The target is a PqqD family protein from unclassified Theionarchaea, and the sequence used here may be just one domain of it. Its binding site combines an exposed strand with a neighboring helical surface that is largely hydrophobic.

Target sequence: MRLFVVKTGGRTLRVRKEDFGCAILDRDLYVEGNETVYKVLELFSQGKTLEEAIHILAERENASPEEVRKDVLSLIKMFNDFGWFCEFTETEGE

The binder is a nanobody (VHH) of 113 residues, numbered sequentially along the chain rather than by an antibody scheme.

Starting sequence: EVQLVESGGGVVQPGGSLRLSCVASRITPDPMPGAWYRQTPGNQRDWLATIYPHDTKAYADSVKGRFTVSRDNAKNTVYLQMNSLRPEDTALYYCRDEIRGYWGQGTLVTVSS

Predicted starting complex, target first:
Amino acid sequence: MRLFVVKTGGRTLRVRKEDFGCAILDRDLYVEGNETVYKVLELFSQGKTLEEAIHILAERENASPEEVRKDVLSLIKMFNDFGWFCEFTETEGE
Amino acid sequence: EVQLVESGGGVVQPGGSLRLSCVASRITPDPMPGAWYRQTPGNQRDWLATIYPHDTKAYADSVKGRFTVSRDNAKNTVYLQMNSLRPEDTALYYCRDEIRGYWGQGTLVTVSS
């Protein structure tokens, strides 16, 4: 079964693998992401830090960490629109 | 200034389908991030769906599985495919450019026998 949960900011994201990438449920929000979104969320569910996830993805994709960092940070910015992973881009106490 | 024009609304029976279109008045260098909202009289506009770059799509729980958002960048158009329509889907439907904050004027959808 390809189902896991990721917690962020008091929310619990339920993530399911799909042919197009993944489906994500956050209470009253449903998101369809691509394969990269799935891989990033899976690493966060395993407790990886942002830096660890970037390194792991770069190794798996045989890509430069700099390019992967750019892509991952772009995804985090989009996730912030949903209220997800804002802790990665804000100082504590915001 | 970019103007957004919605179209495709109309009267349809319950269980029917409609496809709404939202055309921006001019092409921009970035893909238009498009969102759909709807409004009934006396209520705030409710967010329904947004399409982001690279095909990420977000939906309100109330419409997931029934509505699909899509974009044709060559036509500078965002679509909302609405299936399995119900009477409670009756509303004025708006598109919005989420980055620039522009709204269209709305297209009316009526679902009734």

All the structures and binding effects described here are computed predictions, and none is a laboratory measurement.

On the target, the site takes in strand residues L25 and L29 through G33, loop residues D28 and N34, and helical residues V37, M78, D81 and F82. The starting binder meets it mainly with CDR2. The backbones of binder K57 and Y59 hydrogen bond to those of target E32 and Y30, much as neighboring strands pair in a sheet, and the ring of Y59 also lies against Y30. On the helical side, binder Y52 touches target M78 and F82, T56 touches M78, and A58 touches F82. From the framework, W47 rests on target L29, K64 rests on Y30, and D61 contacts D28 and forms a backbone hydrogen bond with it.

Each candidate carries one substitution and is compared with the baseline, the best design up to that point. At first, the baseline is the starting nanobody.

T28->L, in the binder's CDR1, leaves predicted affinity essentially unchanged. Neither the small, polar threonine nor the larger leucine keeps a steady contact with the target. A hydrophobic side chain usually helps by burying itself against a partner, and this one appears to have none within reach. The baseline keeps T28.

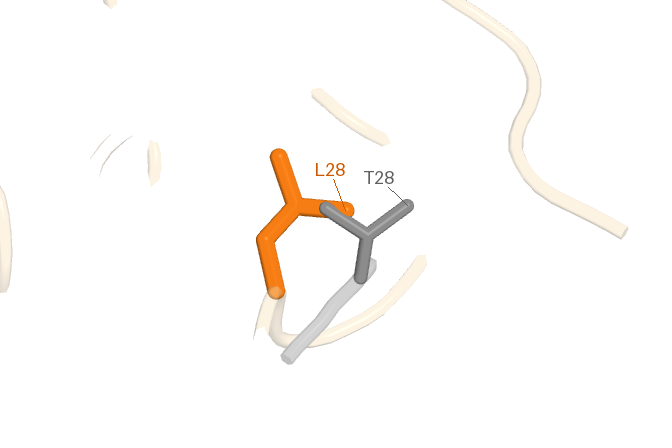
Close-up of T28->L, with the old side chain in gray and the new one in orange; target residues are blue in these views, but none is close enough to be drawn here. Throughout, dashed lines are the polar contacts of just the one model drawn; the text follows the consensus of the predictions, so the two can differ.

With T56->K in CDR2, predicted affinity falls sharply. The threonine sits against target M78, whereas the lysine candidate cannot be placed on the target with confidence, so its contacts are unknown. A plausible reading is that a long, charged side chain fits poorly beside the methionine, where it would have to give up surrounding water. The substitution is dropped.

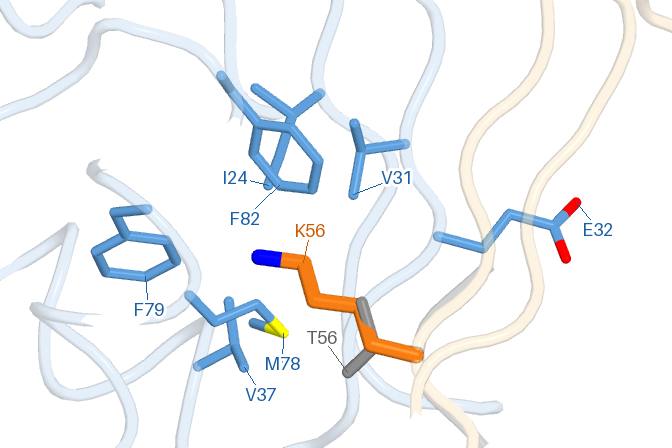
T56->K laid onto the baseline's pose, with target residues including V31, V37, M78 and F82.

T56->P also brings a large fall in predicted affinity. The threonine's contact with target M78 gives way to a complex too uncertain to interpret. Proline is compact and nonpolar, but its ring restricts the backbone and removes an amide hydrogen. Right beside binder K57, which pairs with the target strand, that may distort the path CDR2 needs to follow.

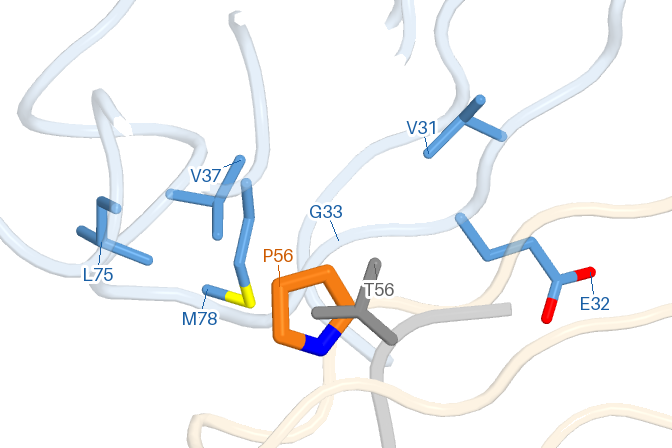
T56->P, shown with target residues including V31, E32, G33 and M78.

When K57->L is made in CDR2, predicted affinity falls. The lysine's contact is a backbone hydrogen bond with target E32, which leucine could in principle also form, yet the candidate has no reliable binding arrangement. The contacts do not explain this. The positive charge may suit the acidic E32 nearby, although no salt bridge is seen. K57 stays.

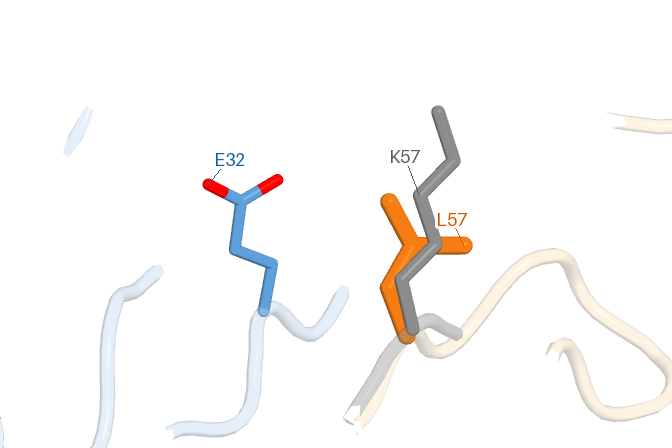
K57->L, shown with target E32.

P33->K, in CDR1, raises predicted affinity. The proline has no lasting contact with the target, while the lysine forms a salt bridge with target D81. Its long, flexible side chain can carry a positive charge out to the acidic edge of the helical patch, and this added pairing is the likely source of the gain. The same amino acid that fares badly at position 56 finds a complementary charge here. The candidate becomes the baseline, and K33 is carried forward.

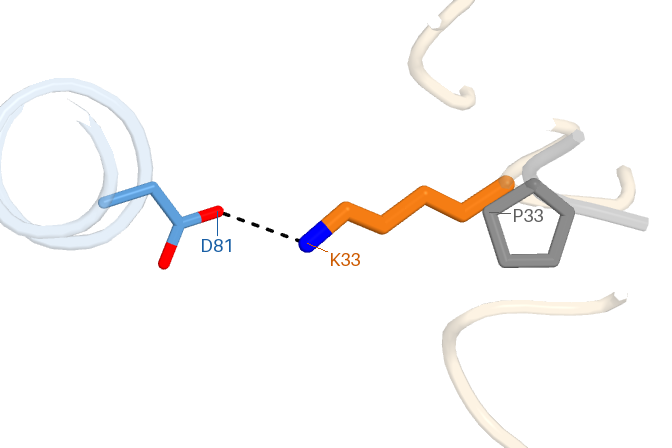
P33->K, shown with target D81.

Predicted affinity drops steeply with Y59->V in CDR2. In the baseline, the tyrosine makes its backbone hydrogen bond with target Y30 and lays its side chain against Y30 and E32. Valine preserves the hydrogen bond but loses the side-chain packing. Although valine is generally comfortable in strands, it seems too short to cover this surface, which suggests that backbone pairing supplies only part of what the position contributes.

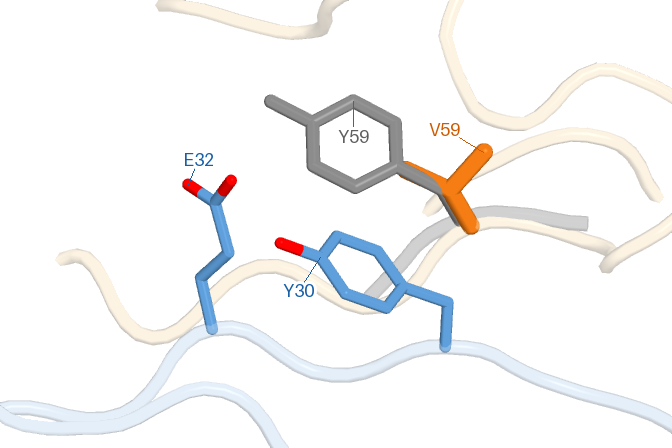
Y59->V, shown with target Y30 and E32.

For T56->W, predicted affinity falls a long way. Tryptophan offers far more nonpolar surface than the threonine that touches target M78, but the prediction no longer settles on a dependable complex. The bulky indole probably cannot fit between the target's strand and helix while CDR2 stays in place. The baseline retains its threonine.

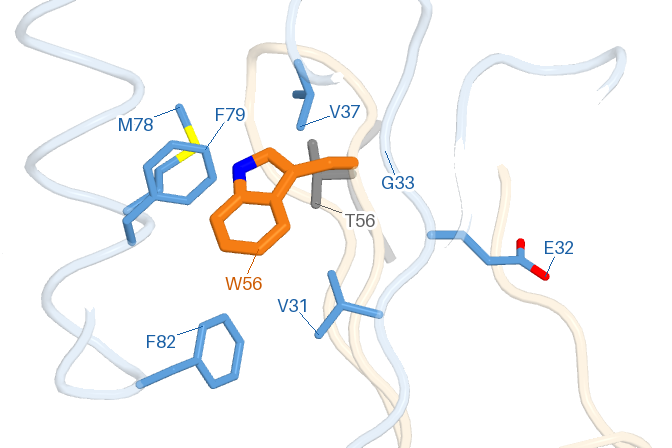
T56->W, shown with target residues including V31, V37, M78 and F82.

Y59->F holds predicted affinity about level. Phenylalanine keeps both the backbone hydrogen bond and the side-chain contact with target Y30, giving up only the contact with E32. Since it is tyrosine without the hydroxyl, the comparison suggests that the ring matters and the hydroxyl adds little. With no clear gain, the baseline keeps Y59.

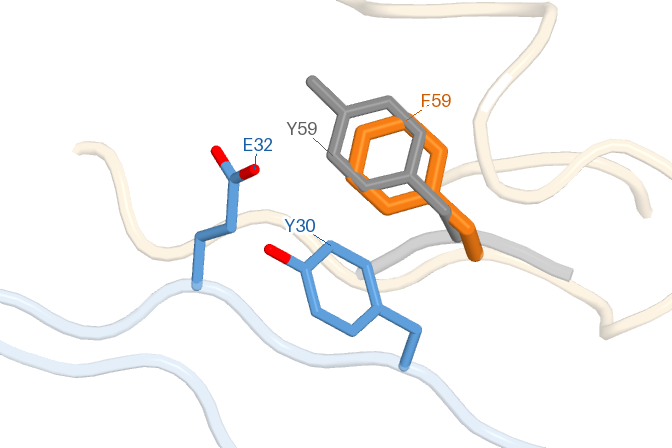
Y59->F, shown with target Y30 and E32.

With H54->G in CDR2, predicted affinity rises. The histidine hydrogen bonds to target S74, whereas the glycine only grazes target N34, and binder D61 also loses its packing against D28. These contacts do not account for the improvement. Glycine can adopt backbone angles that other residues find costly, so it may let the CDR2 turn settle more comfortably. The candidate, now P33->K/H54->G relative to the start, becomes the baseline.

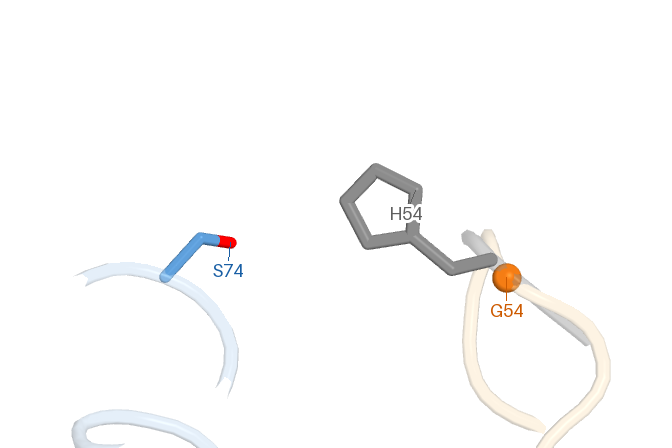
H54->G, shown with target S74.

D55->G, at the next position in the loop, makes no appreciable difference to predicted affinity. Aspartate and glycine alike only brush target E32. Elsewhere, binder D61 gains a backbone hydrogen bond with target D28, without evident benefit. The aspartate side chain appears to contribute little, and the gain from glycine at position 54 does not extend to its neighbor. The baseline is unchanged.

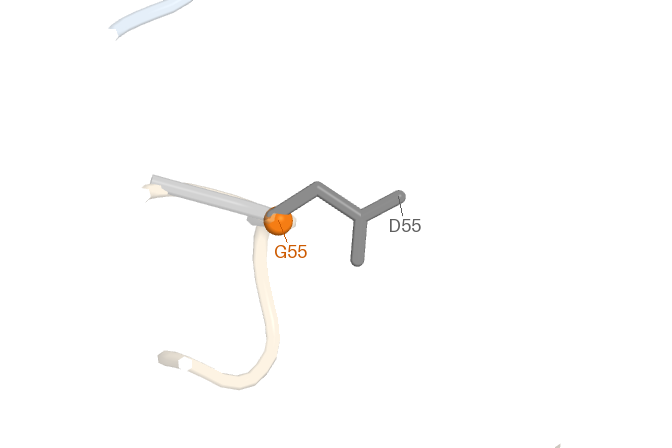
D55->G, with no target residue near enough to be drawn.

A58->W, in CDR2, sends predicted affinity sharply down. The alanine's methyl group lies against target F82, while the tryptophan candidate yields no trustworthy model of the complex. Position 58 sits between the residues whose backbones pair with the target, so a large ring here could well push the strands apart. A small side chain can be a sign of a tight fit, and A58 is kept.

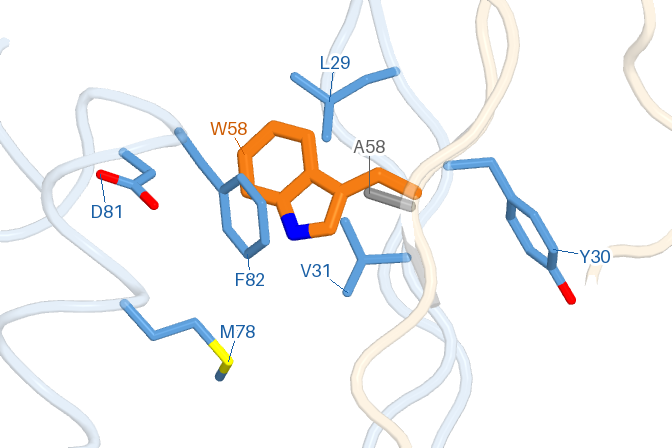
A58->W laid onto the baseline's pose, with target residues including L29, V31, M78 and F82.

After D55->E, predicted affinity stays about where it was. Glutamate keeps the negative charge and extends its reach, but it too makes only glancing contact with target E32. Binder D61 regains its packing against D28. Because lengthening this side chain matters as little as removing it, position 55 looks peripheral to the interface, and it remains aspartate.

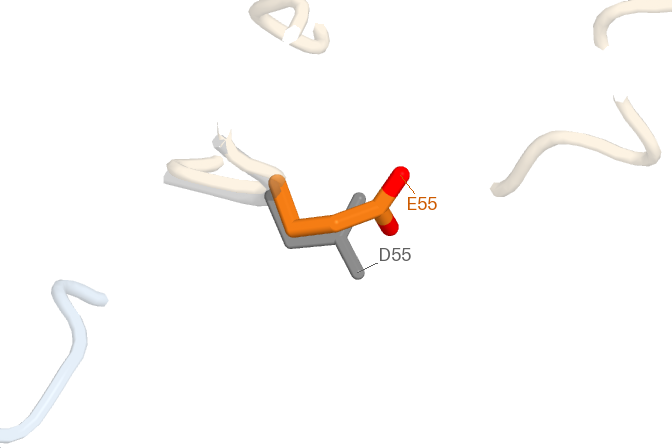
D55->E, with no target residue close enough to appear.

Y59->K lowers predicted affinity. Like the tyrosine, the lysine makes the backbone hydrogen bond with target Y30 and leans against that residue, and binder D61 even gains packing and a backbone hydrogen bond with D28. The difference may lie in the quality of the contact, since a flexible chain offers less surface than a flat ring. That would fit the pattern at this position: phenylalanine matches tyrosine, lysine falls short, and valine, which loses the packing, does far worse.

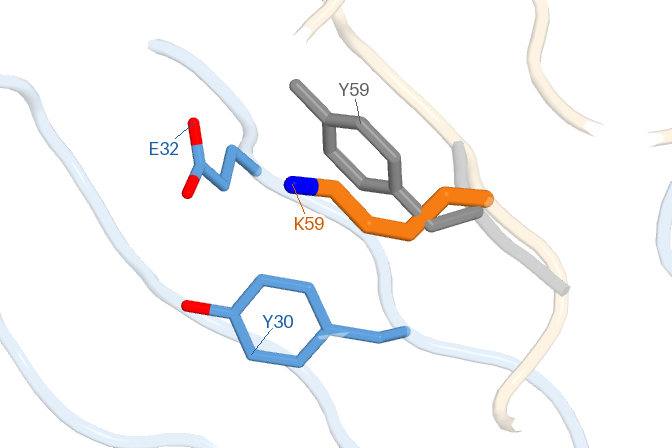
Y59->K, shown with target Y30 and E32.

Under Y52->W, in CDR2, predicted affinity falls heavily. In the current baseline, the tyrosine lies against target M78 and F82 and also hydrogen bonds to D81. Tryptophan holds on to M78 alone. Its wider ring system apparently cannot take up the same position, so the extra bulk costs both an aromatic contact and a polar one. The substitution is not kept.

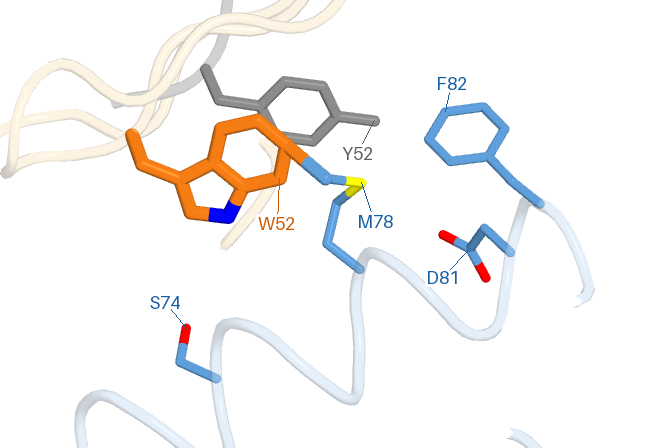
Y52->W, shown with target S74, M78, D81 and F82.

Y52->Q likewise produces a large drop in predicted affinity. Glutamine can form hydrogen bonds, but it has no ring to replace the tyrosine's contact with target M78 and F82, and the candidate's placement on the target becomes uncertain. Hydrogen-bonding ability alone seems insufficient on this hydrophobic patch.

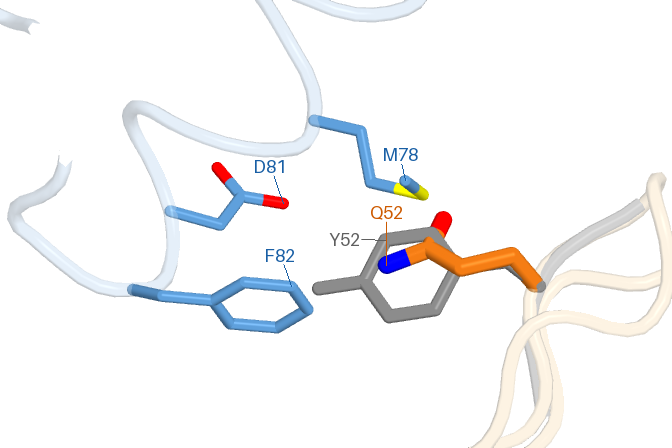
Y52->Q laid onto the baseline's pose, with target M78, D81 and F82.

With Y52->F, predicted affinity falls. The ring still meets target M78 and F82, but the hydrogen bond to D81 disappears with the hydroxyl. Binder D61 picks up packing and a backbone hydrogen bond with D28, which does not make up the difference. The loss is milder than with tryptophan or glutamine, suggesting that the ring provides the fit and the hydroxyl adds to it. Unlike position 59, this position appears to use both parts of tyrosine, and Y52 stays.

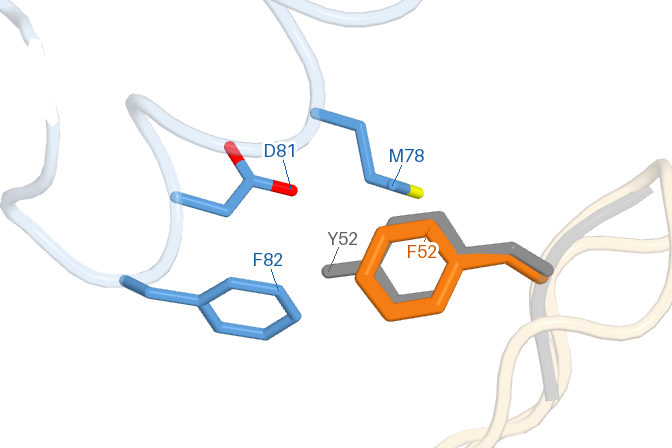
Y52->F, shown with target M78, D81 and F82.

T56->V lifts predicted affinity. Valine has nearly the shape of threonine, with a methyl group in place of the hydroxyl. It keeps the contact with target M78 and adds one with G33, while binder Y59 regains its contact with E32. Together with the results for lysine, proline and tryptophan, this points to a snug, nonpolar space that suits a small branched side chain on an ordinary backbone. The candidate becomes the baseline.

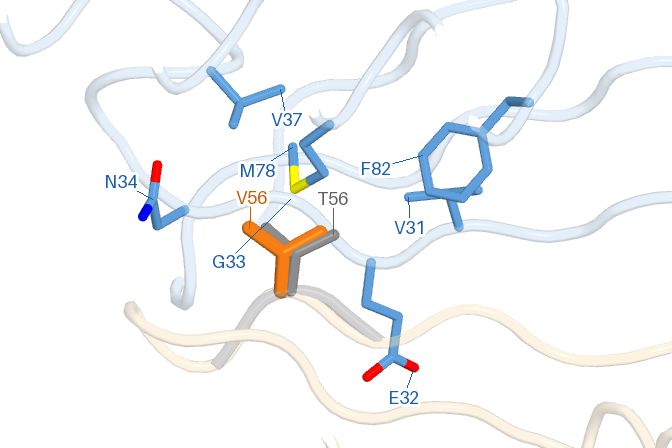
T56->V, shown with target residues including V31, G33, V37 and M78.

The best design overall is P33->K/H54->G/T56->V. Its predicted affinity is far above that of the starting nanobody, and its interface is modelled with confidence. In this complex, the backbone of binder G54 also hydrogen bonds to target N34.

Final sequence: EVQLVESGGGVVQPGGSLRLSCVASRITPDPMKGAWYRQTPGNQRDWLATIYPGDVKAYADSVKGRFTVSRDNAKNTVYLQMNSLRPEDTALYYCRDEIRGYWGQGTLVTVSS

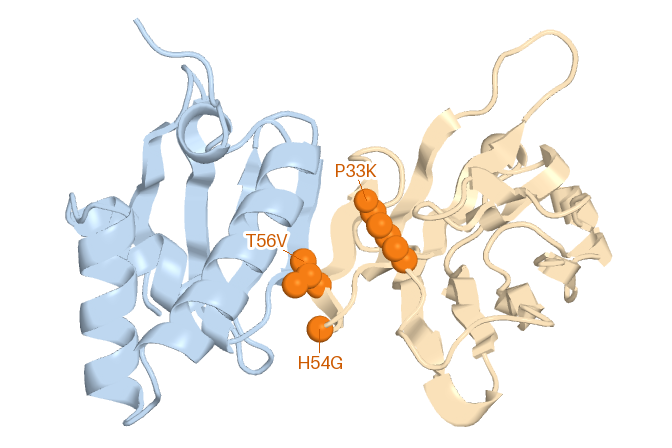
The whole final complex, with the target in pale blue, the binder in pale orange and the side chains that differ from the start as orange spheres.

For this target, the predictions favor a binder whose CDR2 pairs backbone to backbone with target E32 and Y30 through positions 57 and 59. Lysine is preferred to leucine at 57, and 59 calls for an aromatic ring, either tyrosine or phenylalanine. Against target M78 and F82, the favored side chains are tyrosine at 52, valine at 56 and alanine at 58. Target D81 is best met by the hydroxyl of Y52 and a lysine at 33, while glycine suits the turn at 54. Framework W47 and K64 rest on target L29 and Y30, though neither is varied here.

The predictions argue against tryptophan at 52, 56 or 58, lysine or proline at 56, and loss of the ring at 52 or 59. The substitutions tried at 28 and 55 offer little, and extra contacts between binder D61 and target D28 do not track with better predicted affinity.